The target is 7,8-dihydroneopterin aldolase from a Rhodospirillaceae bacterium.

Target sequence: MSTSNHVQNTQRKEKLNIRHVFIRELVLPALIGIHKHEKNGKQNIRVNLDMAVPEASASIKDRLSDVVCYENVVEKIRAIIDAGHINLVETLAENIAESILEDKRILEVKVRIEKLDIITDATSVGIEIIRKRLR

Starting minibinder: NYYRRRIRRAREQLNSFQASVRRLRRLLKSSGGKSRRRRARLSRKLRTYLRYVARAQQILRSLRRARRQNQ

Co-folded model of the target and the binder:
């Protein structure tokens, strides 16, 4: 019922609209993994990120400071990866989620990390986590 | 500084993708006796990396052009 949508928006003052800011198929070389051959060089990983952010009326202005900036998010991911070797994809995913949730506007983040090359017969292997801001 | 860092990152990405292409081509050459499903999966993975190579090359060309225009 598209005709009732505007009435719902003006009369449902207590409910927040949710915007999703996402990064899809960000492929980066990373020093990651516990096996000896993984410690000798970077391997390709693929990152998918989805962030749930409440919409506020102030965000209707056309300003970068009013929105979650996916470019800044990508730089945070790069910084975590570039900080040094990480043994587990689980650790990388947790570090990314923790860093992203430092922005108090973000209510929930879903992080998927895939190793593209370590299992030749698989398209990829990896992990996906969902982390929510409590309260 | 901005362009130099982005060009370095694009080059690193391109090198990594090209290494993956070379590895997959070697695996496909040695897989003549392997199952059709395995060869098909390796071929799809190769096509994916070839797309990544093409995009990385395009990005690198664009960054180098933009750097010259802003110097």
């Amino acid at each position: 019922m598209s005709t009732s949508n505007h009435v719902q928006n003006t009369q449902r003052k207590e409910k927040l609209n949710i915007r999703h800011v996402f990064i899809r198929e960000l492929v980066l070389p990373a020093l990651i993994g516990i096996h000896k051959h993984e410690k000798n060089g970077k391997q390709n990983i693929r990152v998918n990120l989805d962030m749930a952010v409440p919409e506020a009326s102030a965000s209707i202005k056309d300003r970068l400071s009013d929105v979650v900036c996916y470019e800044n998010v990508v730089e945070k991911i790069r910084a975590i990866i570039d900080a040094g070797h990480i043994n587990l994809v689980e650790t990388l995913a947790e570090n990314i989620a923790e860093s992203i949730l430092e922005d108090k506007r973000i209510l929930e983040v879903k992080v998927r990390i895939e190793k593209l090359d370590i299992i030749t017969d698989a398209t990829s292997v990896g992990i996906e986590i969902i982390r929510k801001r409590l309260r | 500084n901005y362009y130099r860092r982005r060009i370095r990152r694009a080059r690193e990405q391109l090198n990594s993708f090209q290494a993956s292409v070379r590895r997959l081509r070697r695996l496909l050459k040695s897989s003549g006796g392997k199952s059709r499903r395995r060869r098909a999966r390796l071929s799809r993975k190769l096509r994916t990396y070839l797309r990544y190579v093409a995009r990385a090359q395009q990005i690198l060309r664009s960054l180098r052009r933009a750097r010259r225009q802003n110097q």

Every structure and binding change described here is a computational prediction, not an experimental observation.

Adding Q13D to the binder should make binding much tighter. In the binder's first helix, Q13 hydrogen-bonds to the backbone of target V27, whereas aspartate forms a salt bridge with target R78. Nearby, binder R9 loses its close, like-charge encounter with R78 and pairs with target D82. Better charge matching probably outweighs the backbone hydrogen bonds lost here and at binder K45. This variant becomes the current lead.

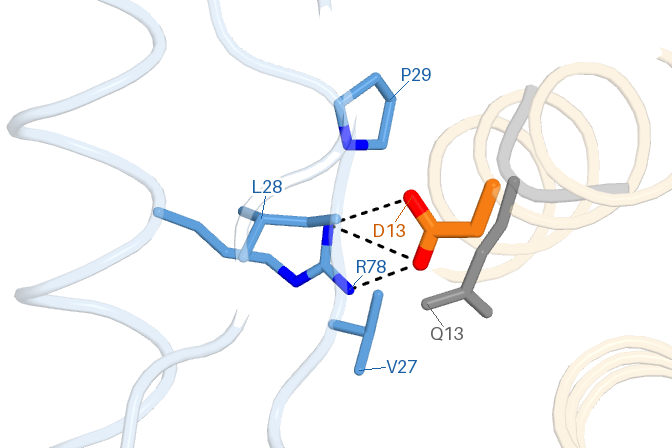
Q13D beside target V27, P29 and R78, with the old side chain in gray, the new one in orange and target residues in blue. Only one of the repeated predictions is pictured each time, with dashes for its possible hydrogen bonds; the text counts only contacts that most of the models share.

For the R37A/R41L/R65Q variant, the model predicts better binding. All three edits sit in the second helix, but only position 41 steadily touches the target. Leucine gives up arginine's salt bridge with target D121 and lies against both D121 and A122, while binder K45 regains hydrogen bonds to the backbone of target I119 and T120. A nonpolar neighbor may suit this loop, though the credit cannot be divided. All three edits join the current lead.

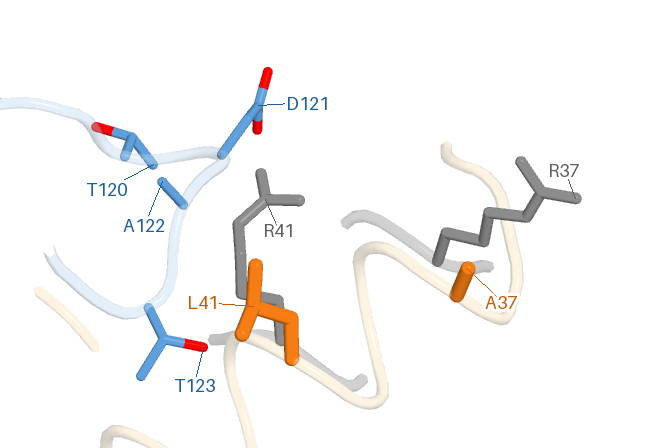
R41L and R37A near the target loop from T120 to T123.

S16E/R23N/Y49N probably impairs binding severely. In the current lead, binder S16 and Y49 both hydrogen-bond to target N44, while Y49 and R23 engage target D117. The model cannot place the variant reliably, so there are no new contacts to read. Disturbing so much of one polar network may be the problem, but no single edit can be blamed.

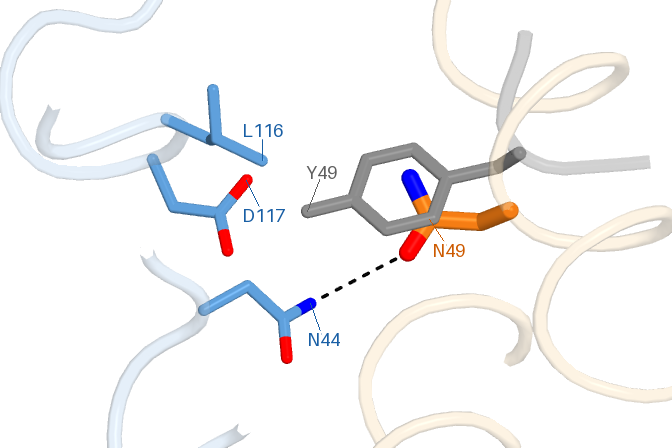
Y49N with target N44, L116 and D117.

For Y49F, the predicted call is no real difference. Removing the hydroxyl from this second-helix tyrosine ends its hydrogen bonds to target N44 and D117. The ring still rests against N44 and now meets target L116, and binder S20 picks up a hydrogen bond to D117. The hydroxyl therefore looks dispensable when the ring stays. The current lead keeps its tyrosine.

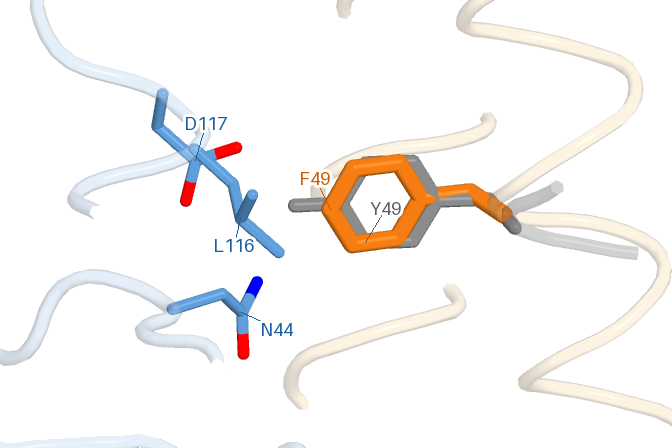
Y49F with target N44, L116 and D117.

With Y52E, the binder likely falls far below the current lead. Binder Y52, in the second helix, covers target V27 and hydrogen-bonds to target E25 and R46. Glutamate keeps the V27 contact but makes neither bond, and binder R51 and R55 also let go of E25. Replacing the ring with a negative charge near an acidic residue seems to unsettle the whole patch.

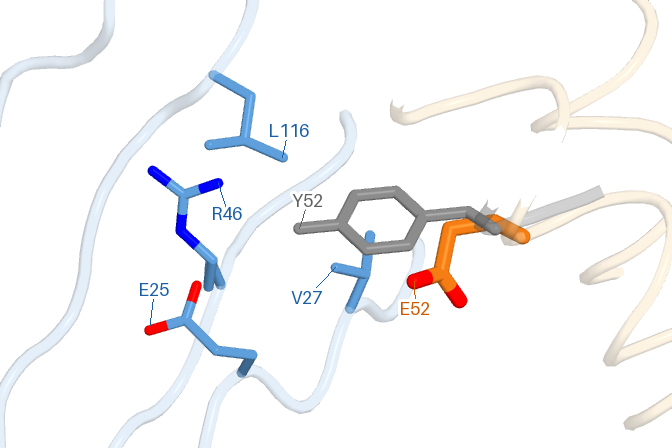
Y52E among target E25, V27, R46 and L116.

The R9V/R38K/Y52E variant gets a predicted verdict of strongly detrimental. Valine at binder position 9 still touches target R78 but cannot form arginine's salt bridges with E75 and D82. Lysine at 38 preserves the pairing with target D121. Y52E brings the same losses around target E25 as before and could account for the result alone, leaving the cost of R9V unclear.

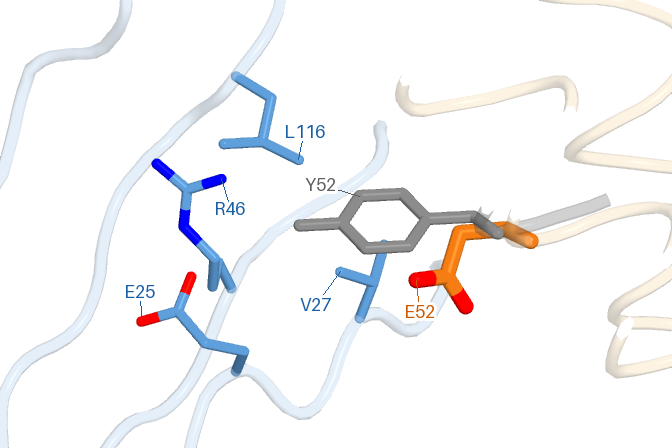
Y52E with target E25, V27, R46 and L116.

Adding D13M/L27H/R51N should make binding much weaker. Methionine touches target P29 but forfeits the R78 salt bridge, and binder R9 loses target D82. Asparagine at 51 drops the salt bridge to target E25, which also loses its bonds from binder Y52 and R55. Histidine at 27 finds a new contact with target T120, apparently too little to offset damage at two charged patches.

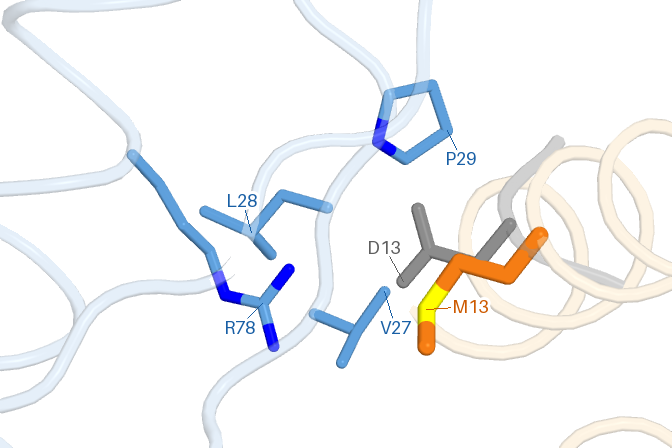
D13M beside target V27, P29 and R78.

For the Y52Q variant, the interface is expected to bind much worse. Glutamine behaves like glutamate here: it touches target V27, misses the hydrogen bonds to E25 and R46, and leaves binder R51 and R55 detached from E25. Since glutamine is neutral, charge repulsion cannot be the whole story. Tyrosine's shape and the reach of its hydroxyl are the likelier requirements.

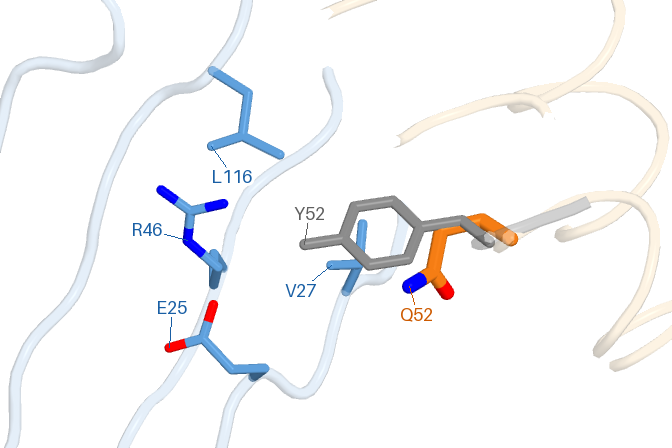
Y52Q among target E25, V27, R46 and L116.

R9Y/L27E/Y52S probably impairs binding. Serine at 52 makes no lasting target contact, binder R51 loses target E25, and position 27 stays clear of the interface. Tyrosine at 9 trades its predecessor's salt bridges for packing and a hydrogen bond with target D82, while binder R8 steps in to pair with D82. That compensation, or binder R55 keeping its bond to E25, may explain why the drop is milder than with other replacements of Y52.

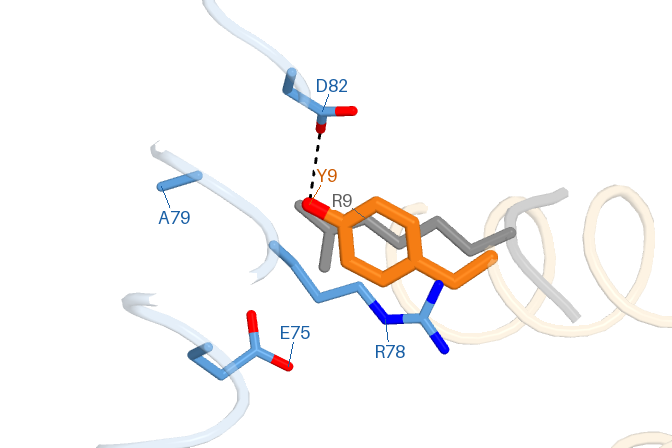
R9Y against target E75, R78, A79 and D82.

For D13V/Y49Q/R55F, the predicted call is much worse. These edits remove the side chains that pair with target R78, nestle against target N44 and D117, and bond to the backbone of target E25. No dependable bound arrangement emerges for the variant. With three separate patches altered at once, their individual costs remain unknown.

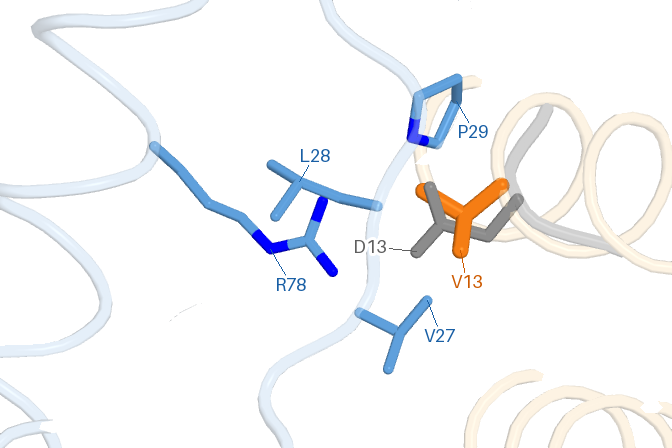
D13V laid onto the earlier design's pose, near target V27, P29 and R78.

With F17L/R38I/R51E, the binder likely ranks below the current lead. Binder F17, in the first helix, lies across target V27 and N44, which the smaller leucine only grazes. Isoleucine at 38 cannot keep the salt bridge to target D121, and glutamate at 51 no longer engages target E25. Any of these losses could contribute, and new hydrogen bonds from binder S16 and S20 do not appear to repay them.

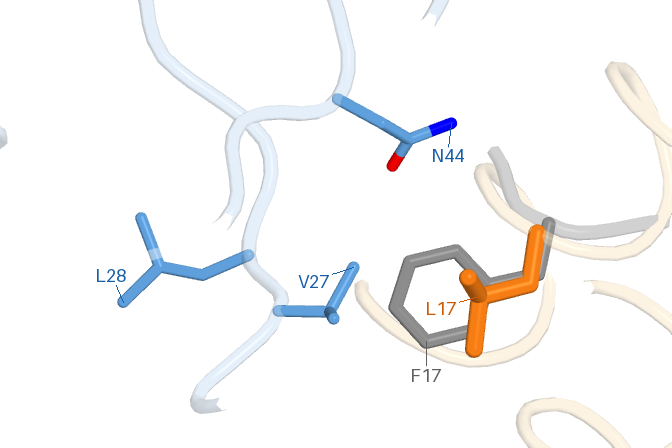
F17L beside target V27, L28 and N44.

The predicted verdict on R6K/L41K/Y52R is a large setback. Lysine at 6 retains the salt bridge to target E75, and lysine at 41 bonds to the backbone of target D121 but leaves A122. Arginine at 52 still touches target V27, yet it loses tyrosine's hydrogen bonds and puts positive charge beside target R46. Binder R51 and R55 again release E25, a pattern that points toward position 52, though this trial does not isolate it.

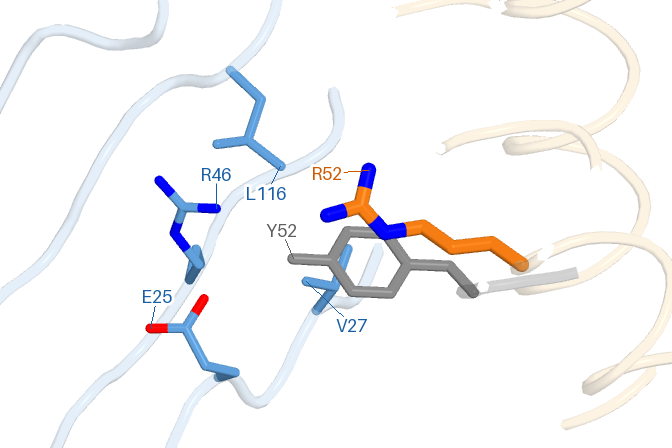
Y52R among target E25, V27, R46 and L116.

Adding L42H/T48M/R51I should make binding weaker. In the second helix, histidine at 42 turns a glancing contact with target T120 into a firmer one and hydrogen-bonds to D121. Methionine at 48 only brushes target R46 and L116. Isoleucine at 51 abandons the salt bridge with target E25, a plausible cost, although binder K45 also shifts a backbone hydrogen bond from target I119 to L116.

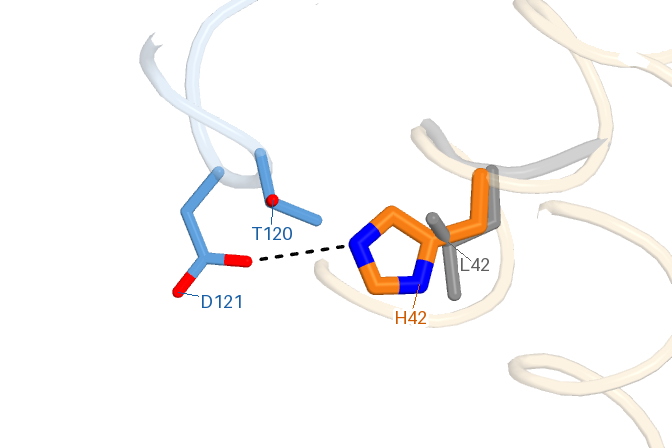
L42H next to target T120 and D121.

For the R6Q/Q58A/R67Y variant, the model expects better binding. Glutamine at 6, in the first helix, gives up a salt bridge and makes only slight contact with target E75. Positions 58 and 67 have no steady contact with the target before or after. The contacts do not explain the gain. All three edits are carried into the current lead.

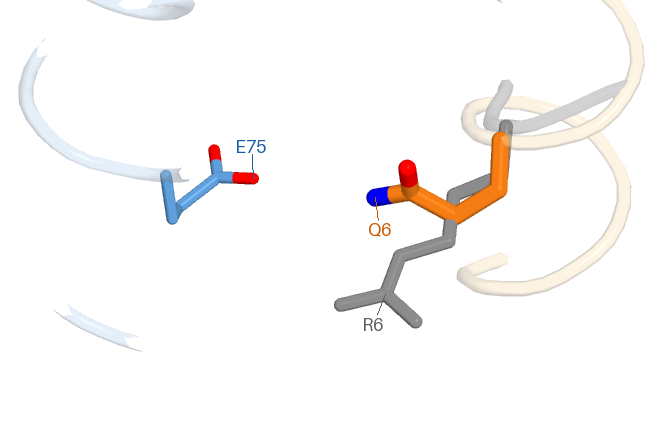
R6Q near target E75.

R8F/R9K/L41E probably impairs binding badly. Position 8 stays off the target. Lysine at 9 keeps the salt bridge to target D82 but loses E75 and R78, suggesting that charge alone does not replace arginine's long, broad side chain. Glutamate at 41 hydrogen-bonds to target T123, but gives up leucine's packing along the loop and brings a negative charge near target D121. Either change could be costly.

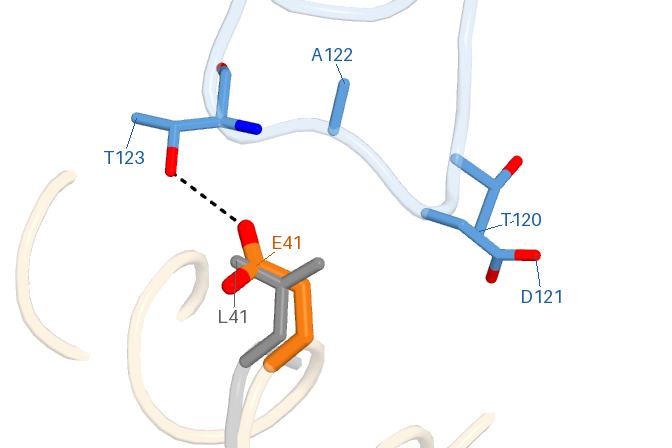
L41E beside the target loop from T120 to T123.

For L41R/S62Q/N70S, the predicted call is worse. Binder positions 62 and 70 remain away from the interface. Arginine at 41 restores the salt bridge to target D121 and bonds to the loop's backbone, but loses contact with A122 and T123. Binder K45 meanwhile swaps target I119 and T120 for L116. This largely mirrors the earlier move to leucine and supports the inference that packing serves this position better than charge.

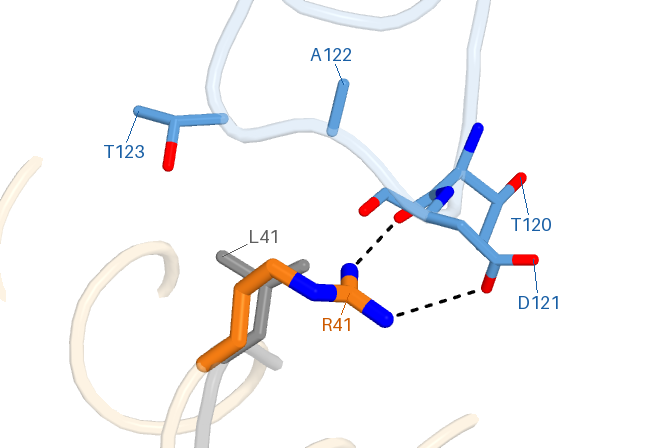
L41R beside target T120, D121, A122 and T123.

With R9Q/F17H/Y49Q, the binder likely lands far below the current lead. The edits remove the arginine that bridges target E75 and D82, and put smaller, polar side chains in place of both aromatic residues around target N44. The model finds no trustworthy way to dock the variant. Every replacement of Y49 that lacks a ring has ended this way, though always alongside other edits.

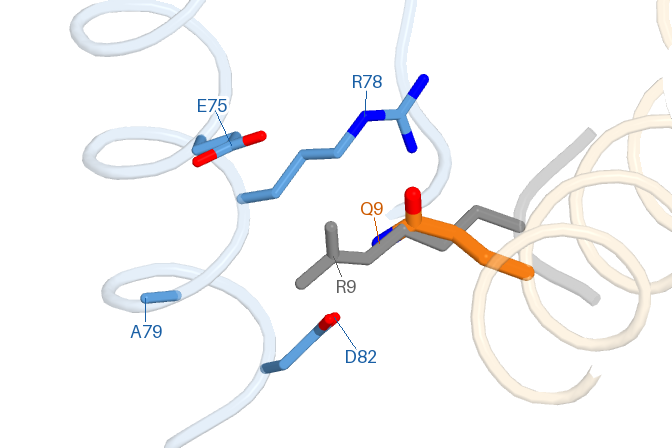
R9Q with target E75, R78, A79 and D82.

The predicted verdict on R23Q is inconsequential. Binder R23, in the first helix, rests against target D117 and forms a salt bridge with it, whereas glutamine makes no lasting contact. That pairing apparently adds little, perhaps because binder Y49 also engages D117. The current lead stays as it is.

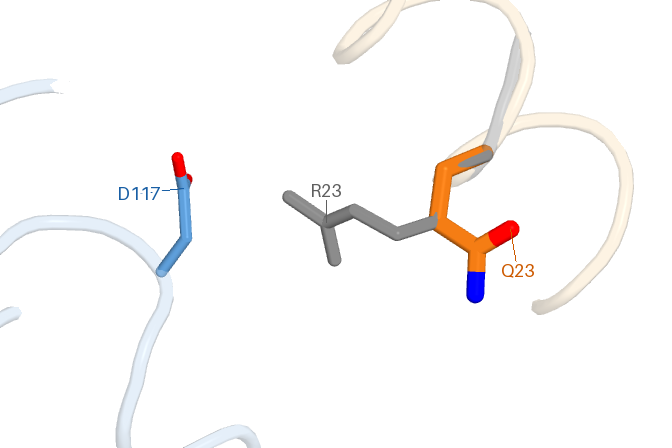
R23Q near target D117.

The best design overall carries R6Q/Q13D/R37A/R41L/Q58A/R65Q/R67Y. It is predicted to bind far better than the starting design, and its interface is modelled with confidence.

Final sequence: NYYRRQIRRAREDLNSFQASVRRLRRLLKSSGGKSRARRALLSRKLRTYLRYVARAQAILRSLRQAYRQNQ

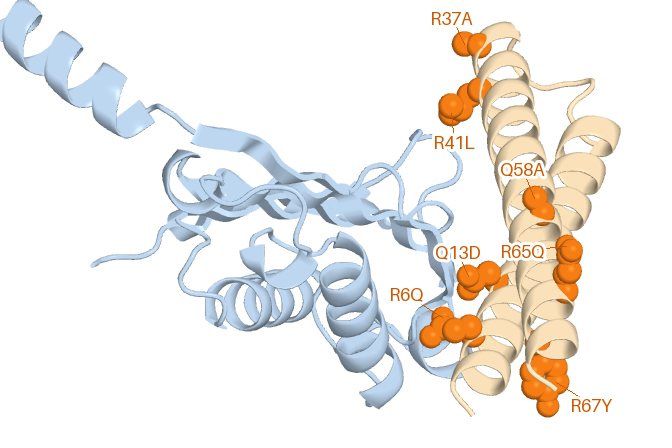
The final complex, with the target in pale blue, the binder in pale orange and side chains that differ from the start as orange spheres.

The predictions favor a binder that matches the charges on the target's helix. Aspartate at binder position 13, facing target R78, is the clearest single gain, and arginine at 9 complements it by bridging target E75 and D82.

Against the target's strands, they favor aromatic side chains. Tyrosine at binder position 52 has the strongest support: it covers target V27, bonds to E25 and R46, and seems to help binder R51 and R55 hold E25. Position 49 accepts tyrosine or phenylalanine against target N44. F17 and R51 also look worth keeping, although they were only changed in combinations.

At the target loop from I119 to T123, the predictions favor leucine at binder position 41, with K45 bonding to the backbone. They argue against charged residues at 41, against smaller polar residues at 49, and against replacing Y52 with acidic, basic or neutral polar side chains. Not every salt bridge needs protecting: binder R23's can go with no predicted cost, and R6's disappears in a variant predicted to bind better.